Designing a minibinder against a DUF5011 domain-containing protein

A tyrosine set in a loop, with a broad ring and a hydroxyl that can form hydrogen bonds, is the most distinctive residue of this site. It belongs to the target, a DUF5011 domain-containing protein from Bacillota, whose sequence here may cover just one domain.

Target sequence: MKKFILLLALSLWLTGCSSSVELQKHTFTYELGADVYGNPKLYIKNADKYNTDKMEVVPQSKGIYKEKNRFVNKGKDYLVCGTYDFTLVDGSTKIPFKIKIKDTQAPLVNNSPTEITCTVGQEPDYQTAFDASDLSGVNYESDVDTSTTGTKSTTVRIYDRFGNSVEKKVNIVVQ

Starting binder, 64 residues: MADPELEVIDRKGELVKRIKLRNKTEDQLEQLLVKYAQKYPGYLVRVTDRNTGKVRLIPLLFDD

A model of the two together, with the target as the first chain:
């Protein structure tokens, strides 16, 4: 029974008053790499109206570990992409919900050089030049022709395995 | 030794707010991320530690 309904047996029926906690929605989506906290205030409606100290966010899917009130997979500091089952527990009340992890962000590009030098016949070392990072991997793609010497203007597409991408214009100095 | 920064990024990817953080515990970081995620629903709220490159995020895609 819902906790409030038990208290109504204490005072009166049913007042019909819904003091039971409700979720904001049934699925909550996080970006890959996000801290997925077990803080009930992230999940319930009107969280400021409740004392959440006795509530608990409980993982139901396998492979979820709780570290410093965050949920992670084994050997990682985050949850990998996927959909996970959770339960909000408030006394005897148990309300199931889902957490979904998606990767929607292009790689983070730490350097944006205007020039990259490479040897004729070789591909430019884009990773050294751009120092891009992404938990879903980093790939580089360009049309530049390095078979002849000279300075060539190109656009480099920097993307992860989900196709999230950013483009950078750069001059390739082939020597 | 750069201080961690809290950033709020809108749905178009534009930076709306940047705040330098100092001497925050894990609990204080959680509360701060929760506060800003509630204040800017649907925006990306993250904390980036420039020394380690770690990024801390709070829900970007609540409207799913």
């Amino acid at each position: 029974m819902k906790k409030f309904i038990l208290l109504l047996a204490l005072s009166l029926w049913l007042t019909g008053c819904s003091s039971s906690v409700e979720l904001q929605k049934h699925t909550f989506t996080y970006e890959l790499g996000a801290d997925v906290y077990g803080n009930p205030k992230l999940y319930i409606k009107n969280a400021d109206k409740y004392n959440t100290d006795k509530m608990e966010v409980v993982p139901q899917s396998k492979g979820i570990y709780k570290e410093k009130n965050r949920f992670v997979n084994k050997g990682k500091d985050y949850l990998v992409c996927g959909t996970y089952d959770f339960t909000l527990v408030d006394g005897s009340t148990k309300i199931p919900f889902k957490i979904k992890i998606k990767d929607t962000q292009a790689p983070l590009v730490n350097n944006s050089p205007t020039e990259i030098t490479c040897t004729v016949g070789q591909e430019p070392d884009y990773q050294t030049a751009f120092d891009a990072s992404d938990l879903s991997g980093v790939n580089y793609e360009s049309d530049v022709d390095t078979s002849t010497t000279g300075t060539k203007s190109t656009t480099v597409r920097i993307y992860d395995r989900f196709g999230n991408s950013v483009e950078k214009k750069v001059n390739i100095v082939v020597q | 030794m750069a201080d961690p920064e809290l950033e709020v990024i809108d749905r178009k990817g534009e930076l709306v707010k940047r705040i330098k953080l100092r001497n925050k515990t894990e609990d204080q970081l959680e509360q701060l991320l929760v506060k800003y995620a509630q204040k800017y629903p649907g925006y990306l709220v993250r904390v980036t530690d420039r020394n380690t490159g770690k990024v801390r995020l709070i829900p970007l895609l609540f409207d799913d």

All structures are computed, and each verdict on binding is a prediction based on a score for the modeled interface. The starting binder cannot be placed on the target with confidence. Every mutation is made in the binder, on the best design so far, and is judged against that design.

1. Problem: What does E30Y/Q38F, in the binder's first helix, do to predicted binding? Solution: It reduces it. Two polar side chains become aromatic rings, and the binder still has no dependable placement on the target. No contacts explain the loss, and the two mutations cannot be judged separately. The starting design stays.

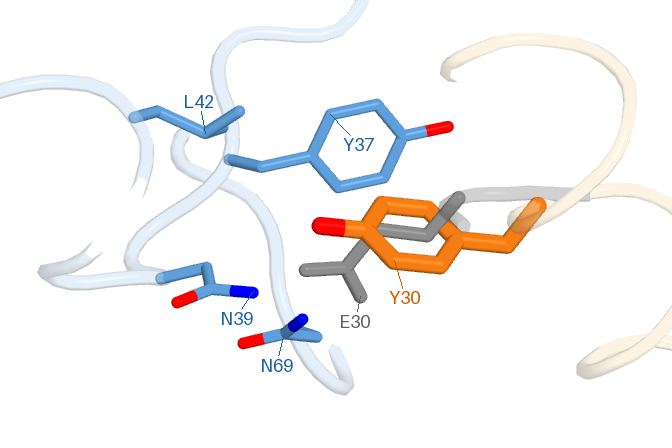
E30Y is shown near target Y37, N39, L42 and N69, with the old side chain gray, the new one orange and target residues blue. Here and below, any dashes link polar atoms that lie close in one sampled model; some don't hold up in repeat predictions, and the text doesn't count them.

2. Problem: How does V34P, in the same helix, fare? Solution: This design is predicted to bind worse and is set aside. Its position on the target is as uncertain as before. Proline lacks the backbone NH that a helix uses for hydrogen bonding, so a distorted helix is a plausible cause.

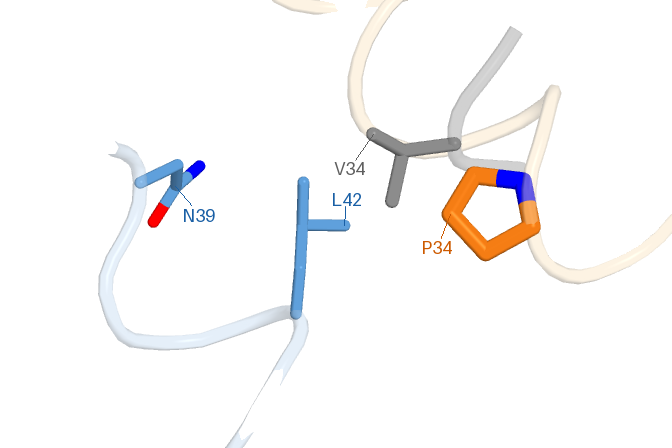
V34P is shown with target N39 and L42.

3. Problem: What follows from E30P/L61F, which alters the first helix and the loop at the binder's C-terminal end? Solution: Predicted affinity falls, and neither mutation is kept. There are no reliable contacts to compare. Proline may again disturb the helix, but the pair does not reveal what the larger, aromatic side chain at 61 contributes.

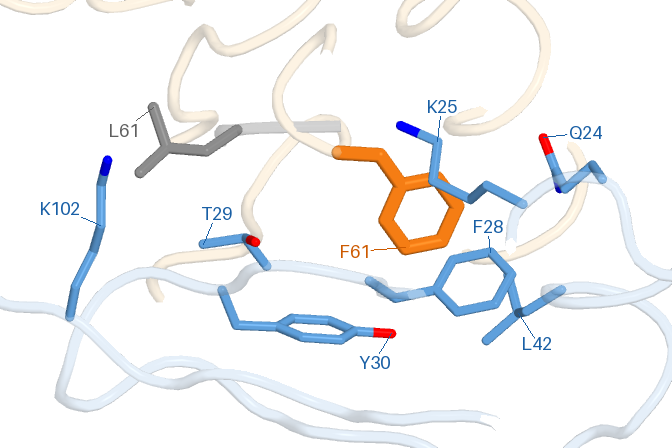
L61F is shown with target K25, F28, T29, Y30 and K102.

4. Problem: What is the effect of L61V in that terminal loop? Solution: Predicted binding is essentially unchanged. Valine is shorter than leucine but still hydrophobic, and neither design settles into a trustworthy pose. The starting design remains the best so far.

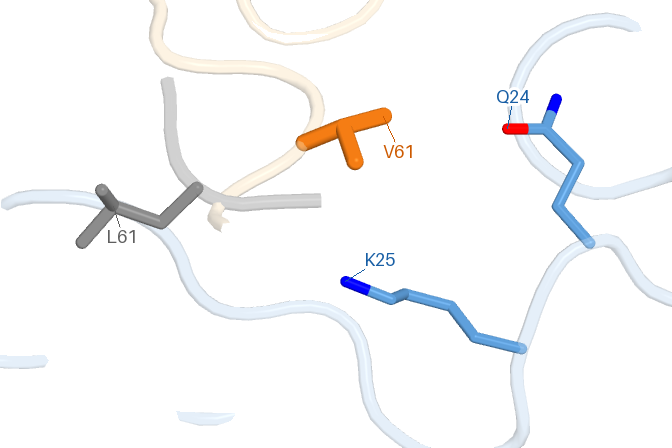
L61V is shown near target Q24 and K25, with the old binder laid onto the new pose.

5. Problem: How does P59A/D63Q, also in the terminal loop, compare? Solution: It is inferior by the score and is dropped. Alanine frees the backbone from proline's ring, and glutamine removes a negative charge. With the binding geometry unresolved, the loss cannot be traced to either change.

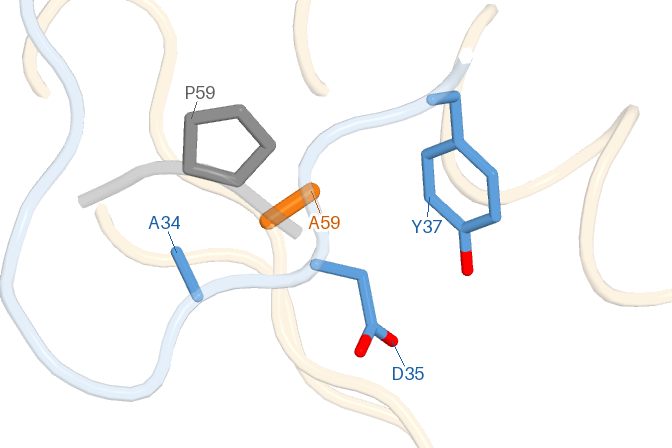
P59A is shown near target A34, D35 and Y37, with the old binder laid onto the new pose.

6. Problem: What happens when F62Y adds a hydroxyl to a ring in this loop? Solution: The mutation is predicted to be tolerated, with no clear gain, although the model now places the binder with confidence. Binder Y62 rests against target T29 and E31 and hydrogen bonds to E31 and T104. Its backbone bonds to target K25 and to the backbone of T29. A better-defined pose need not score higher, and the mutation is not carried forward.

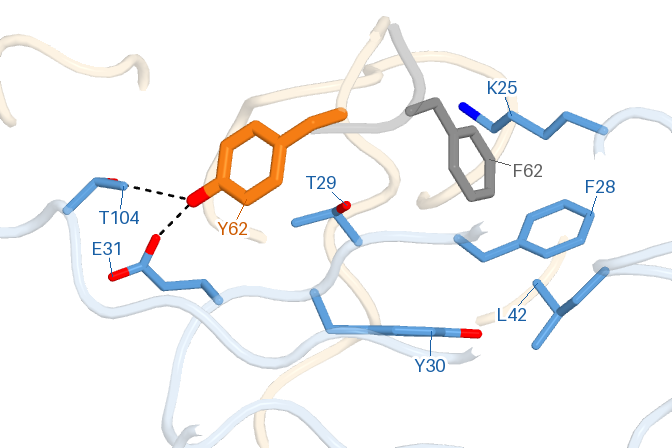
F62Y is shown with target K25, T29, E31 and T104.

7. Problem: What does a charge reversal in the first helix, E30K, do? Solution: It is predicted to be damaging, so the starting design stands. Neither version gives contacts that can be trusted. Because this mutation comes alone, it suggests that glutamate suits the position better than a positively charged lysine.

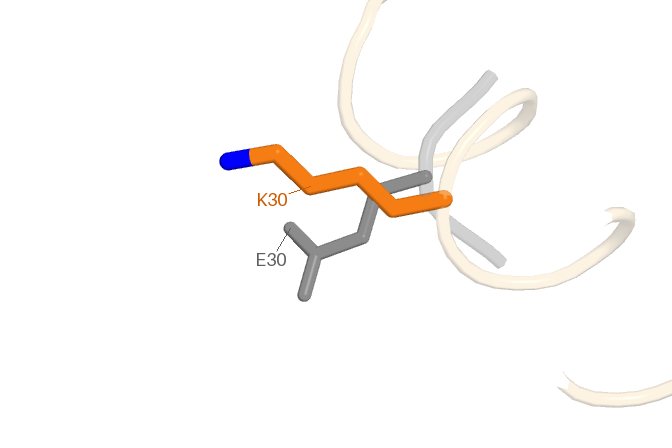
E30K is shown with the old binder laid onto the new pose and no target residue close enough to draw.

8. Problem: How does E30D, which keeps the charge, fare? Solution: Predicted affinity falls, and glutamate is retained. The pose remains uncertain, so only an inference is possible. Aspartate is one carbon shorter and less favorable in helices, and reach or helix stability may matter here as well as charge.

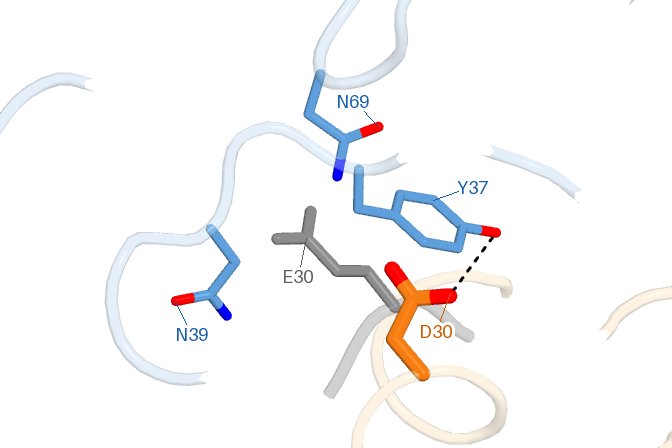
E30D is shown with target Y37, N39 and N69.

9. Problem: What comes of L57F/D64Q, in the binder's fourth strand and its last residue? Solution: The score is about level, and the pair is not adopted. The strand gains a ring and the tail loses a side-chain charge, with no convincing placement before or after. Both mutations could be neutral, or their effects could cancel.

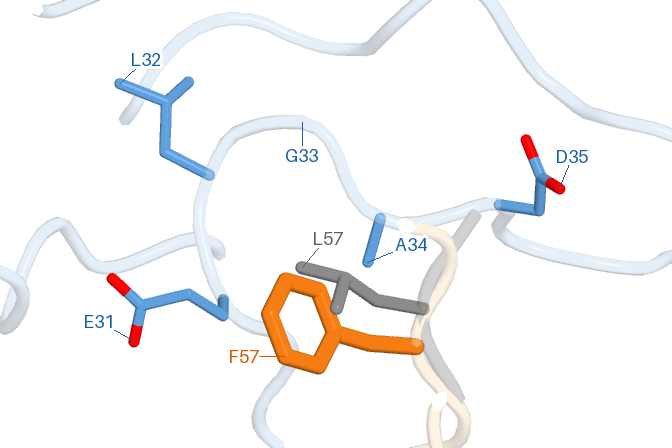
L57F is shown with target E31, L32, G33, A34 and D35.

10. Problem: What is the result of E30L/V55T, in the first helix and fourth strand? Solution: The design is predicted to bind worse and is discarded. The helix trades a charge for a hydrophobic group, while the strand gains a hydroxyl on a side chain of similar shape. The model offers no firm contacts to show which matters.

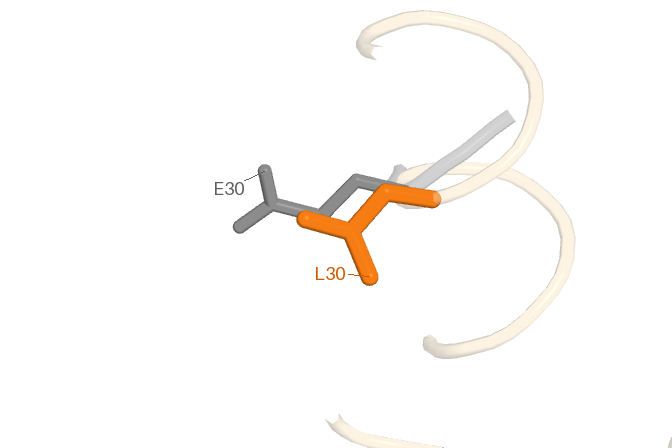
E30L is shown with the old binder laid onto the new pose and no target residue near enough to draw.

11. Problem: What does L57F do on its own? Solution: Predicted binding is improved, and this becomes the best design so far. The previously uncertain binder takes a confident pose, with F57 lying against target G33 and A34 and its backbone hydrogen bonding to target D35, including a bond between the two backbones. Glycine and alanine leave the target's main chain exposed, which probably suits a flat ring. Comparison with design 9 suggests that D64Q offsets this benefit.

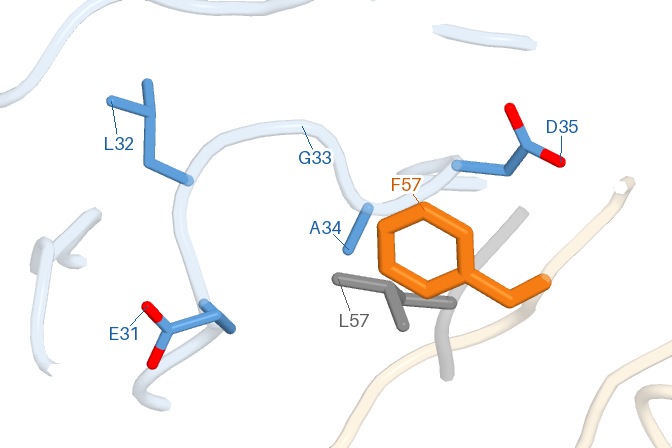
L57F alone is shown with target E31, L32, G33, A34 and D35.

12. Problem: How does E30R/I58T, in the first helix and fourth strand, affect the L57F design? Solution: Predicted affinity falls sharply, and both mutations are rejected. Beforehand, binder E30 lies against target Y37 and N69 and hydrogen bonds to N39 and N69, while binder I58 also leans on Y37. Afterward, the binder has no reliable placement. Reversing one charge and making the isoleucine smaller and more polar may undo the fit around Y37, though the share of each is unknown.

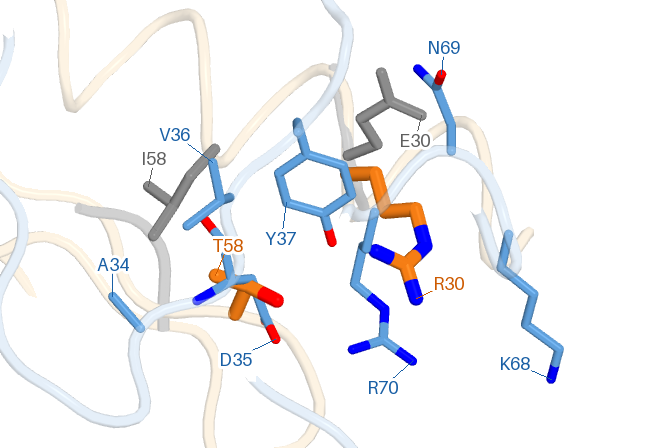
E30R/I58T is shown near target D35, Y37, K68, N69 and R70, with the variant laid onto the earlier design's pose.

13. Problem: What is the effect of R56W in the fourth strand? Solution: This design is inferior by the score, so arginine stays. Binder R56 forms a salt bridge with target D35 and a hydrogen bond to Y37, despite lying near the like charge of target R70. With tryptophan, the pose becomes uncertain. A bulky neutral ring cannot supply the salt bridge, which seems to matter more than any relief from repulsion.

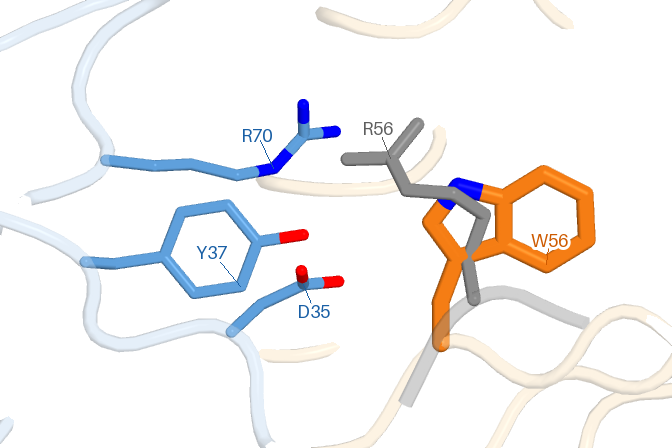
R56W is shown with target D35, Y37 and R70.

14. Problem: How does V34I, one extra carbon in the first helix, compare? Solution: Predicted binding is reduced, and L57F remains the best design so far. Binder V34 fits against target N39 and L42, whereas the isoleucine version cannot be positioned with confidence. The space may be too tight for a longer side chain, although no clash is demonstrated.

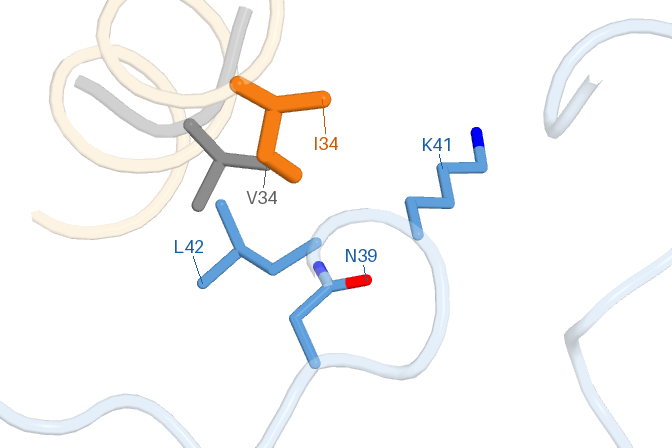
V34I is shown with target N39, K41 and L42.

15. Problem: What does P59H/L61F do in the terminal loop? Solution: It is far superior by the score, and both mutations join L57F. Previously, binder P59 touches target Y30, and binder L61 touches target F28 and Y30. Now H59 lies against target E31 and forms a backbone-to-backbone hydrogen bond with it. F61 pairs its backbone with that of target T29, bonds through its backbone to K25, and contacts T29, Y30, E31 and K102. Binder L60 takes up contact with target F28 and Y30, while binder F62 leaves T29.

The loop appears to shift into a strand-like pairing with the target, perhaps helped by the backbone NH that histidine has and proline lacks. Neither mutation can take the credit alone. Design 5 also removes this proline and design 3 also carries L61F, yet both score worse, with different partners and without L57F.

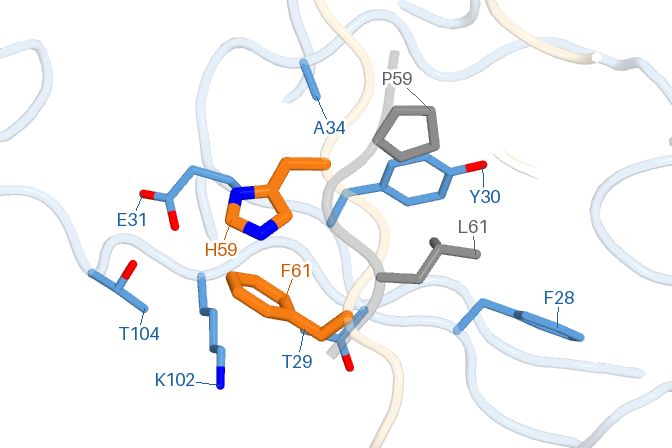
P59H/L61F is shown with target F28, T29, Y30, E31, K102 and T104.

16. Problem: What happens with F62E in the same loop? Solution: Predicted binding holds about steady, and the mutation is not kept. Binder F62 has a backbone hydrogen bond to target K25, while E62 only grazes that lysine and forms no salt bridge. Since tyrosine is also tolerated in design 6, this side chain seems to contribute little.

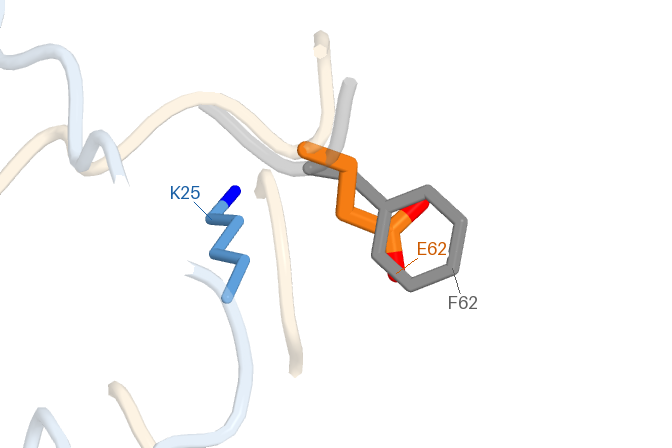
F62E is shown with target K25.

The overall best is design 15, which carries L57F/P59H/L61F. It has a confident modeled interface and is predicted to bind far better than the starting design.

Final binder: MADPELEVIDRKGELVKRIKLRNKTEDQLEQLLVKYAQKYPGYLVRVTDRNTGKVRFIHLFFDD

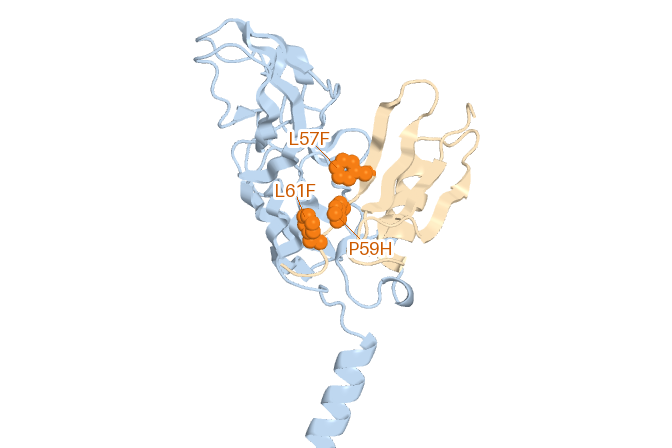
The final complex is shown with the target pale blue, the binder pale orange and the side chains that differ from the start as orange spheres.

What does this target want from a binder? The predictions favor an extended segment that hydrogen bonds to the target's backbone at D35, E31 and T29, here through binder positions 57, 59 and 61. They favor phenylalanine at 57, over target G33 and A34, and histidine at 59 together with phenylalanine at 61. Between these, hydrophobic binder residues cover the target's rings: I58 meets Y30 and Y37, and L60 meets F28 and Y30.

Around target Y37, the predictions favor a positively charged arginine at binder position 56, which pairs with target D35, and a glutamate at 30, which reaches target N39 and N69. A compact valine at 34 suits target N39 and L42. Binder L33 on target Y37, Q38 on K41, E26 on K68 and D64 on T29 complete the modeled interface, though none is mutated alone.

The changes to avoid, by these predictions, are proline in the first helix, isoleucine at 34, tryptophan at 56 and replacement of E30, where even aspartate scores worse. Position 62 appears the most open to variation.